# An antibody Fv against ImmR

The binder covers a mostly helical patch of ImmR, a bacterial helix-turn-helix transcriptional regulator. On one side, a helix and its flanking loops present acidic side chains, an arginine and a phenylalanine. On the other, a second helix contributes tyrosine, lysine, asparagine and isoleucine. All structures and binding effects described here are computed predictions, with no measurement behind them.

Target sequence: MKSLGSTLKELREIHRFTLRQVEEATDISNAYLSQLENDKIAKPSANVLYKLSNIYNVELDTLLAAAGIIEKKSSSNKLLNAVALSSDSSLTKEEEEALLDYLRFIRQKQK

Starting Fv: VH: EVQLQQSGAELVKPGASVKLSCTASGFTSTILIIHWVKQRPEQGLEWIGRIVPIFSETRYDPKFQGKATITADTSSNSAYLQVSSLTSEDTAVYYCARDQSLLRIFAYWGQGTSVTVSS VL: DIQMTQTTSSLSASLGDRVTISCRASQDIRNYLNWYQQKPDGTVKLLIYYASRLQSGVPSRFSGSGSGTDYSLTISNLEQEDVATYFCQQGESKYVTFGGGTKLEIK

Modelled complex:
Amino acid sequence: MKSLGSTLKELREIHRFTLRQVEEATDISNAYLSQLENDKIAKPSANVLYKLSNIYNVELDTLLAAAGIIEKKSSSNKLLNAVALSSDSSLTKEEEEALLDYLRFIRQKQK
Amino acid sequence: EVQLQQSGAELVKPGASVKLSCTASGFTSTILIIHWVKQRPEQGLEWIGRIVPIFSETRYDPKFQGKATITADTSSNSAYLQVSSLTSEDTAVYYCARDQSLLRIFAYWGQGTSVTVSS
Amino acid sequence: DIQMTQTTSSLSASLGDRVTISCRASQDIRNYLNWYQQKPDGTVKLLIYYASRLQSGVPSRFSGSGSGTDYSLTISNLEQEDVATYFCQQGESKYVTFGGGTKLEIK
């Protein structure tokens, strides 16, 4: 199973971006990005993953799943999974906060 | 054809504010960074700051912190520069420029907007 | 912050000449150095990026060189349309700075 850090590094290399270029687009420091790619950050915020998903042109769910915030399922189920997870006591507090941030973010993009 | 179109010349009084616009067209990149540059009469170029419109992330040269405010409207592909508490030192041509490389390389420039501050 | 110095503020040359404009950074900028042309009407255009790479649509008589703190723009076979002010700009720092400019005139 590929880690979040290795997933992010591979995505960056596919796009041929340096860490410096990602920092320029996101205002996430080069040092933080390096630590994140080396799996030295336990739980990055949903906002960090949102910015990276946009830069790398991938679904945010892919990064949330790689970070262990949600379980990866078919893309057709992501809203249903959010509703089911909100009613399920198995979620951590951090996972619930990440899902809520994701929902708020989608609603902002639609405006 | 890639263009940055800036708003027209401004004649303003000291103490007022002015808001300049820069509208991008013909760009195909999803990530745009718009920079603002000031040039006083017979002077060089001064970088004011920039915005990443999709994230609303701004960065300013410290000399312009509190003086300049950069905003954007992604739906109109526009960026804005507001300059507040105008003095004679703010009389300048203001350029917008675009970095699509993420390397602070300004491949595209607007035509400039002249701002004159006089009583 | 990184200061950019163009010690020559104006330069006079003849048509057909080869001219060199110098730019010095206060610290190593790792070739993140760009050159711009500003025509008398105020139009600004990128000429050279990353120290030596020619921007698309720019005549090959323009070239850039240098590394570290010392960079140069060279114009070969000077033409009347090259009357302009030339600015260097560093992109190494997240706080961009420009050189003071070098005004080129035809005598």

Numbering runs sequentially along each chain, with no antibody scheme applied. Residues marked VH or VL are the binder's, and unmarked ones are the target's. Each variant is built on the best design so far and compared with it.

## 1. VH Arg104→Asn and VL Arg30→Lys

The variant combining VH Arg104→Asn with VL Arg30→Lys ranks far worse and has no reliable binding pose. In the starting design, VH Arg104 of CDR-H3 forms a salt bridge with Glu24, and both it and VL Arg30 of CDR-L1 lie near the similarly charged Arg20. Lysine preserves a charge while asparagine removes one, so the salt bridge is the likelier loss, though the mutations are not separated.

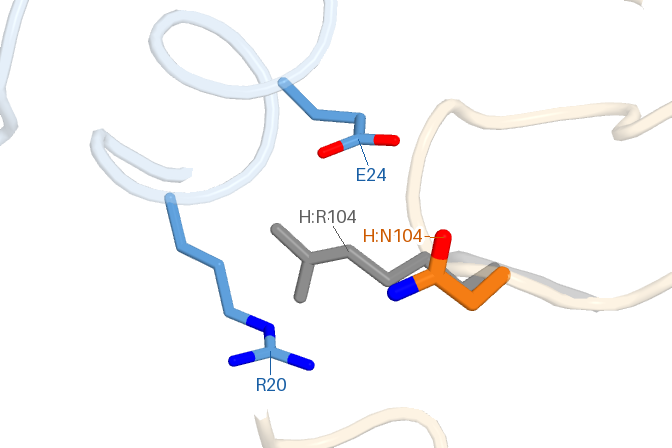
VH Arg104→Asn overlaid on the earlier pose, with the old side chain gray, the new one orange, and target Arg20 and Glu24 blue. These views use one predicted model apiece and draw its polar contacts as dashes; only those that persist from model to model count as bonds in the text.

## 2. VH Ile33→Gly, VH Ser101→Tyr and VL Tyr32→Phe

VH Ile33→Gly, VH Ser101→Tyr and VL Tyr32→Phe together have a strongly negative predicted effect, leaving the Fv without a dependable placement. Beforehand, VH Ile33 rests against Glu24, the VH Ser101 backbone hydrogen-bonds to Gln21, and VL Tyr32 lies against Arg20. Glycine may leave a cavity and tyrosine may crowd CDR-H3, but no single cause can be assigned.

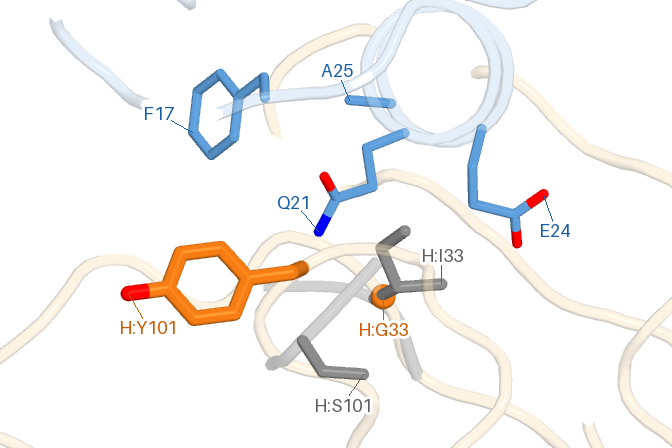
VH Ser101→Tyr and VH Ile33→Gly overlaid on the earlier pose, with Phe17, Gln21, Glu24 and Ala25.

## 3. VH Phe55→Trp and VH Leu102→Tyr

With VH Phe55→Trp and VH Leu102→Tyr, the design ranks worse and docks differently. VH Phe55 of CDR-H2 originally touches Ala25, Thr26, Tyr50, Lys51, Asn54 and Ile55, while VH Leu102 covers Phe17, Gln21, Glu24 and Ala25. The tryptophan instead meets Asp61, Ile70 and Lys72, and the tyrosine meets Thr7, Val58 and Thr62. In this background, the larger rings seem to be poorly accommodated at the original site.

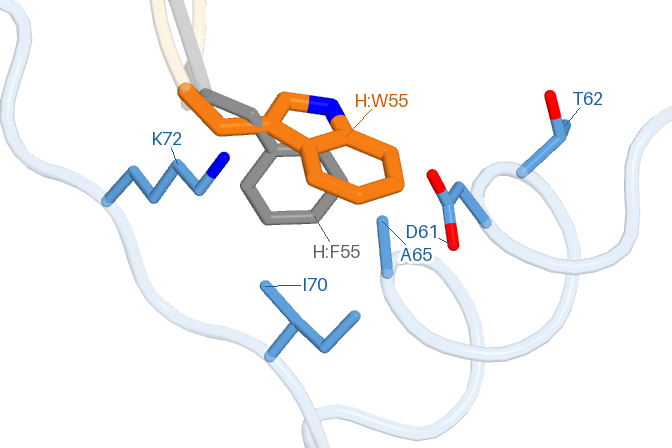
VH Phe55→Trp with the old binder overlaid on the new pose, beside Asp61, Ile70 and Lys72.

## 4. VH Glu57→Gln

For VH Glu57→Gln in CDR-H2, the predicted effect is positive. The glutamate forms a salt bridge with Lys51 but also sits beside the negative Asp27. Glutamine hydrogen-bonds to both residues and to the Ala25 backbone, and it touches Thr26. Relief of repulsion plausibly outweighs losing the salt bridge and some packing of VH Val52 and VH Phe55 against Ala25. This becomes the best design so far.

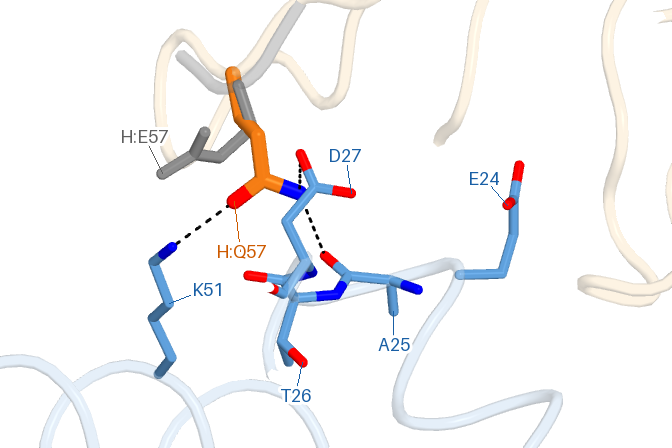
VH Glu57→Gln with the old binder overlaid on the new pose, beside Ala25, Thr26, Asp27 and Lys51.

## 5. VH Arg104→Asp

On its own, VH Arg104→Asp ranks far worse, and the model cannot settle on a pose. A short acid replaces the salt-bridge partner of Glu24. Although aspartate might suit nearby Arg20, the result suggests that complementing Glu24 matters much more here.

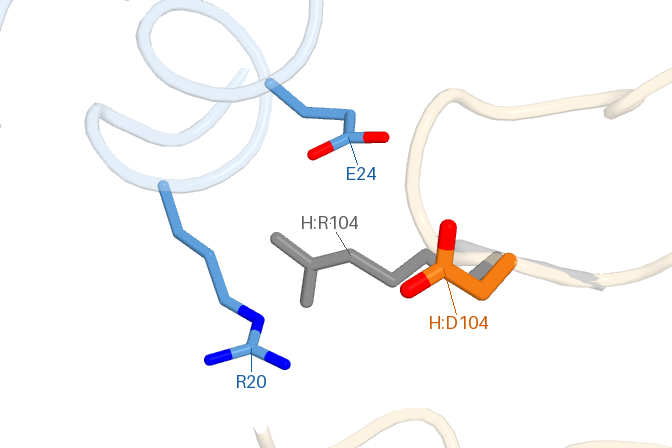
VH Arg104→Asp overlaid on the earlier pose, with Arg20 and Glu24.

## 6. VL Tyr32→Glu

VL Tyr32→Glu in CDR-L1 leaves the ranking about the same. The ring's contact with Arg20 gives way to a salt bridge, but VL Glu92 loses its own salt bridge to that arginine. Arg20 appears simply to exchange partners, and the tyrosine stays.

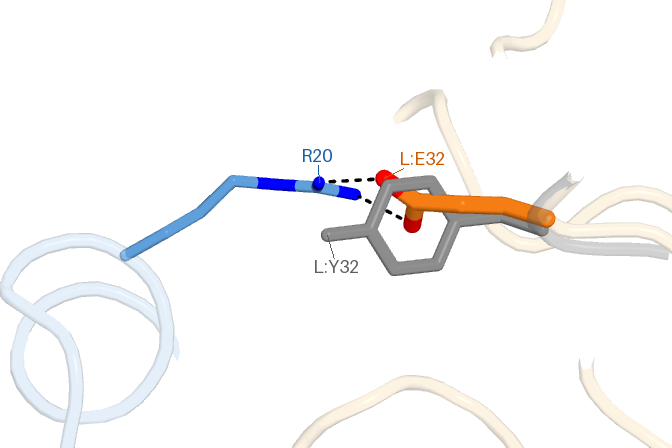
VL Tyr32→Glu beside Arg20.

## 7. VH Arg50→Asn and VH Leu103→Tyr

Pairing VH Arg50→Asn with VH Leu103→Tyr has a strongly negative predicted effect, and no trustworthy complex emerges. VH Arg50 of CDR-H2 normally forms salt bridges with Glu24 and Asp27 and hydrogen-bonds to the Glu24 backbone. Short, neutral asparagine is unlikely to replace that network. However, added bulk where VH Leu103 meets Gln21 could also contribute.

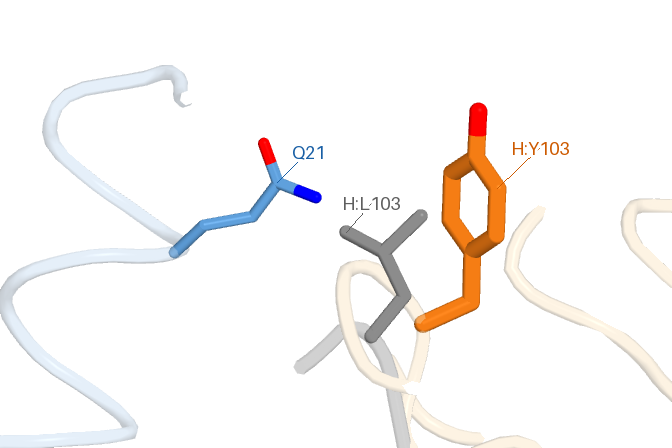
VH Leu103→Tyr overlaid on the earlier pose, with Gln21.

## 8. VH Gln57→His

The VH Gln57→His variant ranks worse. Histidine still hydrogen-bonds to Asp27 and Lys51, its backbone partner changes from Ala25 to Thr26, and VH Phe55 regains contact with Ala25. These contacts do not clearly explain the decline. Perhaps flexible glutamine fits between the two charges more easily than a rigid ring.

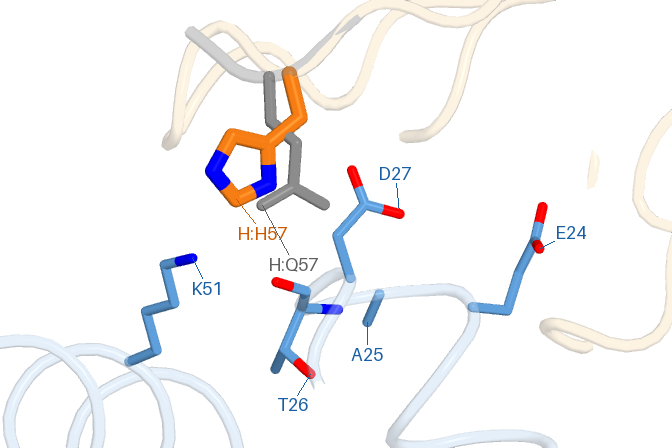
VH Gln57→His among Ala25, Thr26, Asp27 and Lys51.

## 9. VH Leu103→Asn and VH Arg104→Lys

Together, VH Leu103→Asn and VH Arg104→Lys have an essentially neutral predicted effect. Lysine maintains the Glu24 salt bridge. Asparagine only grazes Arg20 and Gln21, where leucine rested against Gln21, and VH Leu102 loses contact with Glu24. Retaining the positive charge probably explains why this substitution at VH 104 is tolerated. The pair is not adopted.

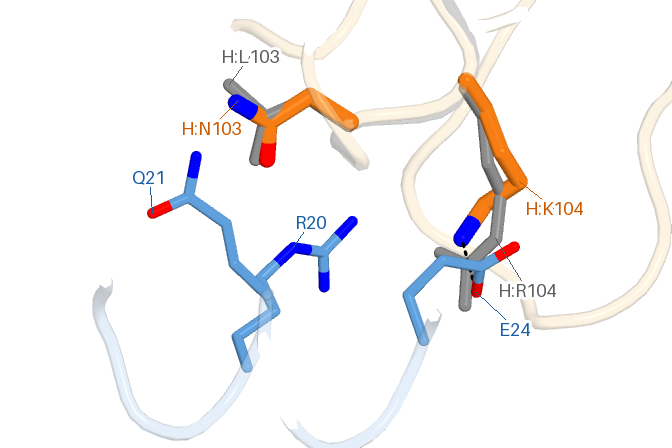
VH Arg104→Lys and VH Leu103→Asn with the old binder overlaid on the new pose, beside Arg20, Gln21 and Glu24.

## 10. VH Ser29→Ile and VH Thr30→Tyr

Introducing VH Ser29→Ile and VH Thr30→Tyr into CDR-H1 makes the design rank worse. Neither residue at VH 29 holds a consistent contact with the target. VH Thr30 brushes Asn54, whereas the tyrosine brushes the target's Asp101 and Arg104, near its C terminus. Such faint contacts leave the loss unexplained.

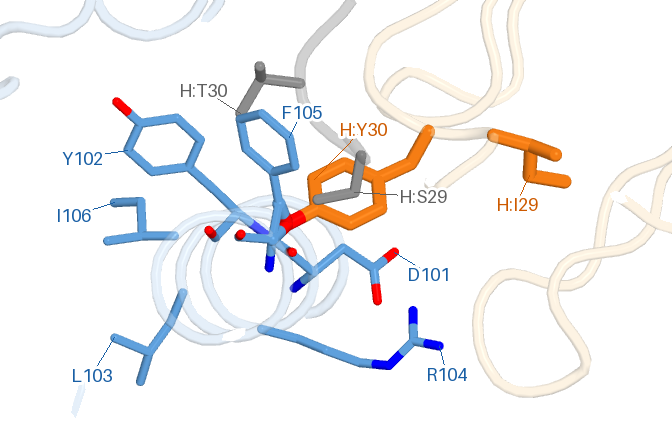
VH Thr30→Tyr and VH Ser29→Ile with the old binder overlaid on the new pose, beside target residues Asp101 to Ile106.

## 11. VL Arg30→Phe

VL Arg30→Phe makes little predicted difference. It removes a positive charge from the vicinity of Arg20, but the phenylalanine finds no lasting partner. The repulsion is presumably weak at this edge of the interface, and the arginine is retained.

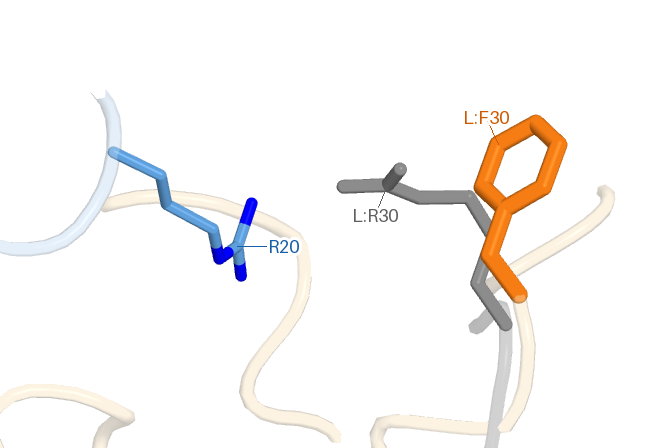
VL Arg30→Phe with Arg20.

## 12. VH Val52→Ile, VH Ser101→Asn and VH Arg104→Gly

A variant carrying VH Val52→Ile, VH Ser101→Asn and VH Arg104→Gly ranks far worse, with its position on the target uncertain. Before mutation, VH Val52 lightly touches Glu24 and Ala25, and the VH Ser101 backbone bonds to Gln21. Glycine at VH 104 eliminates a salt bridge to Glu24, which fits variants 1 and 5, although the other mutations may share responsibility.

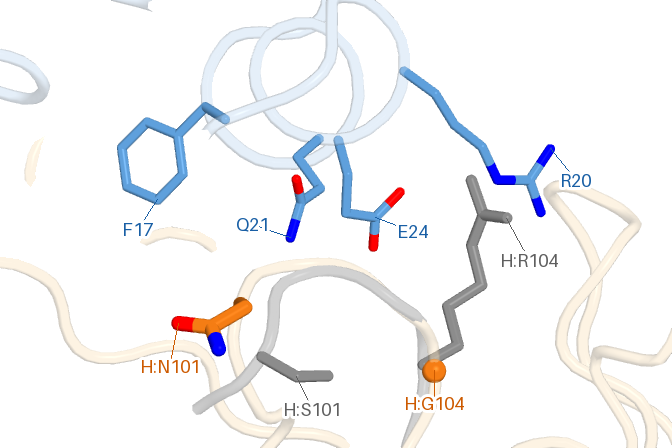
VH Ser101→Asn and VH Arg104→Gly overlaid on the earlier pose, with Phe17, Arg20, Gln21 and Glu24.

## 13. VH Ile33→Glu

The predicted effect of VH Ile33→Glu is negative. This CDR-H1 isoleucine makes light contact with Glu24 and Ala25, and its replacement puts an acid directly against Glu24. Repulsion is the likely cause. Elsewhere, VH Ile54 parts from Asn54 and VH Leu102 from Phe17.

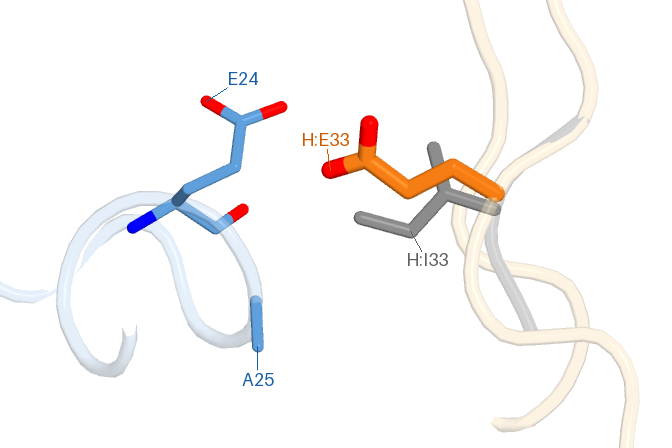
VH Ile33→Glu beside Glu24 and Ala25.

## 14. VH Ile31→Val

With VH Ile31→Val in CDR-H1, the ranking hardly moves. The isoleucine reaches Phe17 in the best design so far, but the shorter valine has no regular target contact, and VH Ile54 loses touch with Asn54. These contacts seem to contribute little. The mutation is not kept here.

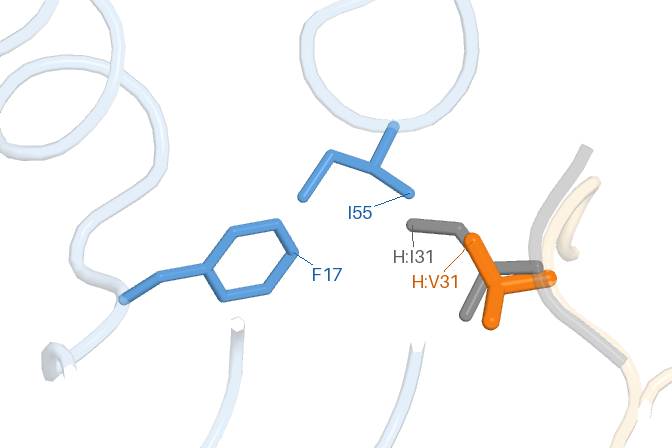
VH Ile31→Val with Phe17 and Ile55.

## 15. VH Val52→Ile, VH Arg104→Lys and VL Tyr32→His

For VH Val52→Ile, VH Arg104→Lys and VL Tyr32→His combined, the predicted effect is strongly negative. The pose shifts, with VH Ile52 pressing against Ala25 and VL His32 skimming Gln21 instead of covering Arg20. VH Lys104 still pairs with Glu24. Despite some new contacts, such as VH Leu102 with Ile55, the VH Arg50 salt bridge to Asp27 and the VH Gln57 hydrogen bond to Lys51 disappear. Since variant 9 tolerates the lysine, the other mutations or the combination are more suspect.

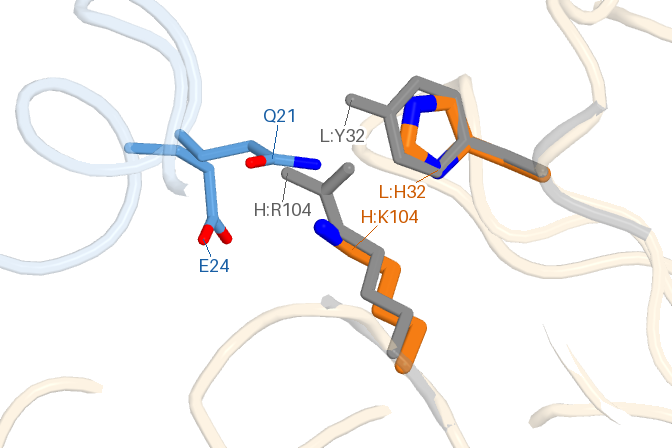
VH Arg104→Lys and VL Tyr32→His with the old binder overlaid on the new pose, beside Gln21 and Glu24.

## 16. VH Ile54→Leu and VL Glu92→Asp

The design bearing VH Ile54→Leu and VL Glu92→Asp ranks worse. Leucine in CDR-H2 still touches Asn54, and aspartate in CDR-L3 keeps both the salt bridge and the backbone hydrogen bond to Arg20. The contacts offer no explanation, though altered branching or shorter reach might impair the fit.

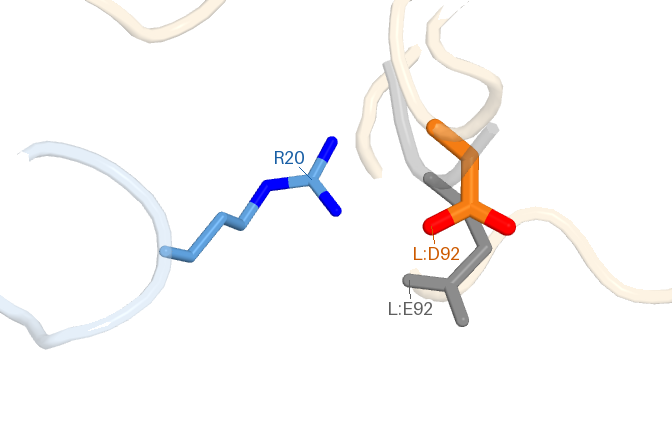
VL Glu92→Asp beside Arg20.

## 17. VH Phe55→Trp, VH Leu102→Tyr and VH Leu103→Asn

VH Phe55→Trp, VH Leu102→Tyr and VH Leu103→Asn together rank better, giving a new best design so far. The tryptophan gives up Tyr50 and Ile55, keeps Lys51 and Asn54, touches Thr26 and hydrogen-bonds to the Ala25 backbone. VH Gln57 loses those last two interactions. The tyrosine keeps the leucine's partners and extends to Ile55, while the asparagine stays against Gln21.

The same aromatic pair accompanies a different pose in variant 3, which lacks VH Gln57 and VH Asn103. Either or both may help the rings fit this site, so the gain belongs to the combination.

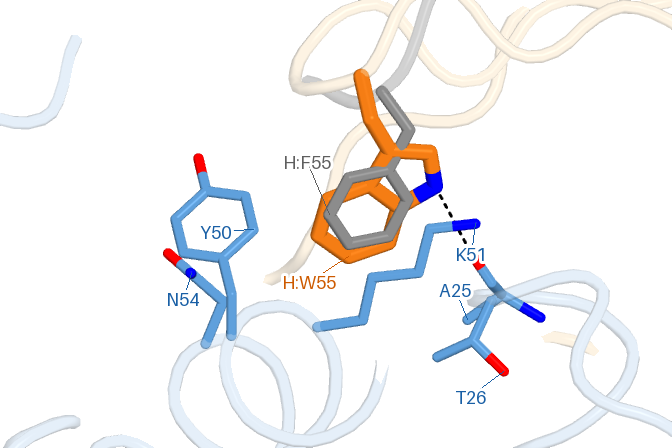
VH Phe55→Trp with the old binder overlaid on the new pose, beside Ala25, Thr26, Tyr50, Lys51 and Asn54.

## 18. VH Thr30→Arg and VH Ile31→Val

Adding VH Thr30→Arg and VH Ile31→Val has a positive predicted effect, and both are kept. The threonine has no stable partner, whereas the long arginine reaches Asn54 with a hydrogen bond. Valine retains the isoleucine's contact with Asn54 but not with Ile55. VH Arg50 loses its Asp27 salt bridge, and VH Asn103 leaves Gln21. The new hydrogen bond is a plausible source of the gain, since valine alone is neutral in variant 14, but that background differs and the arginine is never tested alone.

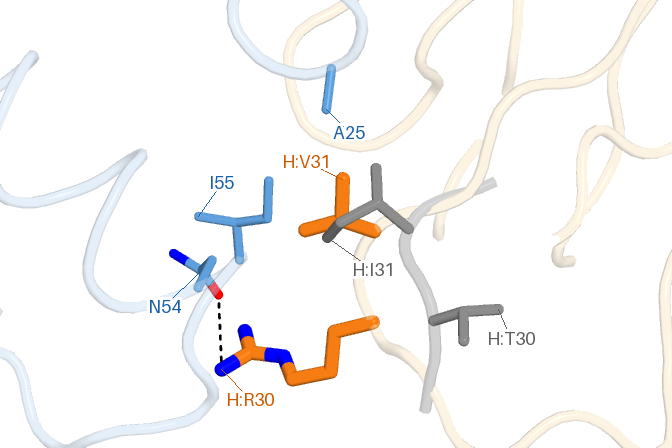
VH Ile31→Val and VH Thr30→Arg with Ala25, Asn54 and Ile55.

## The resulting design

Variant 18 is the best overall, ranking far better than the start with a confidently predicted interface. VL is unchanged, while VH carries Thr30→Arg, Ile31→Val, Phe55→Trp, Glu57→Gln, Leu102→Tyr and Leu103→Asn.

Final Fv: VH: EVQLQQSGAELVKPGASVKLSCTASGFTSRVLIIHWVKQRPEQGLEWIGRIVPIWSQTRYDPKFQGKATITADTSSNSAYLQVSSLTSEDTAVYYCARDQSYNRIFAYWGQGTSVTVSS VL: DIQMTQTTSSLSASLGDRVTISCRASQDIRNYLNWYQQKPDGTVKLLIYYASRLQSGVPSRFSGSGSGTDYSLTISNLEQEDVATYFCQQGESKYVTFGGGTKLEIK

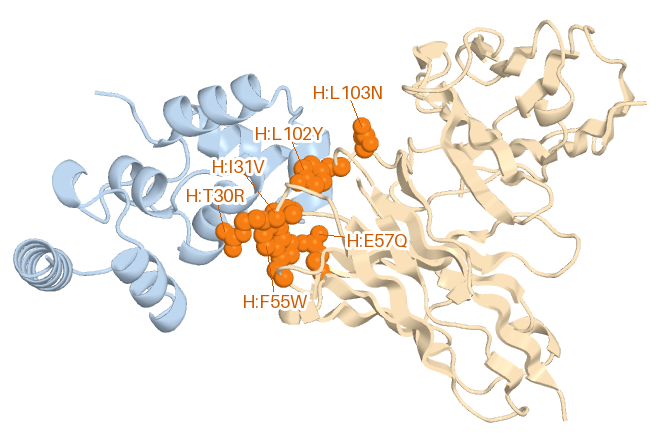
The whole final complex, with the target pale blue, the binder pale orange and side chains that differ from the start as orange spheres.

## What this surface asks of a binder

The predictions favor positive charge around Glu24, supplied by VH Arg50, VH Arg59 and VH Arg104. The evidence is strongest at VH 104, where lysine can serve but every neutral or acidic replacement tried accompanies loss of a reliable pose. Beside Asp27 and Lys51, glutamine at VH 57 is preferred to glutamate or histidine.

Large aromatics at VH 55 and VH 102 suit the surface spanning Phe17, Ala25, Thr26 and Ile55, though the gain appears only alongside VH Gln57 and VH Asn103. At the rim, the favored design offers Asn54 a long hydrogen-bond donor at VH 30 and aliphatic contacts at VH 31 and VH 54. VL Tyr32, VL Gly91 and VL Glu92 hold Arg20, VL Lys94 pairs with Glu23, and the VH Ser101 backbone bonds to Gln21.

The predictions argue against introducing acids at VH 33 or VH 104, both next to Glu24. They also counsel caution with changes at VH 50, VH 52 and VH 101, which fare poorly but are tried only in combinations.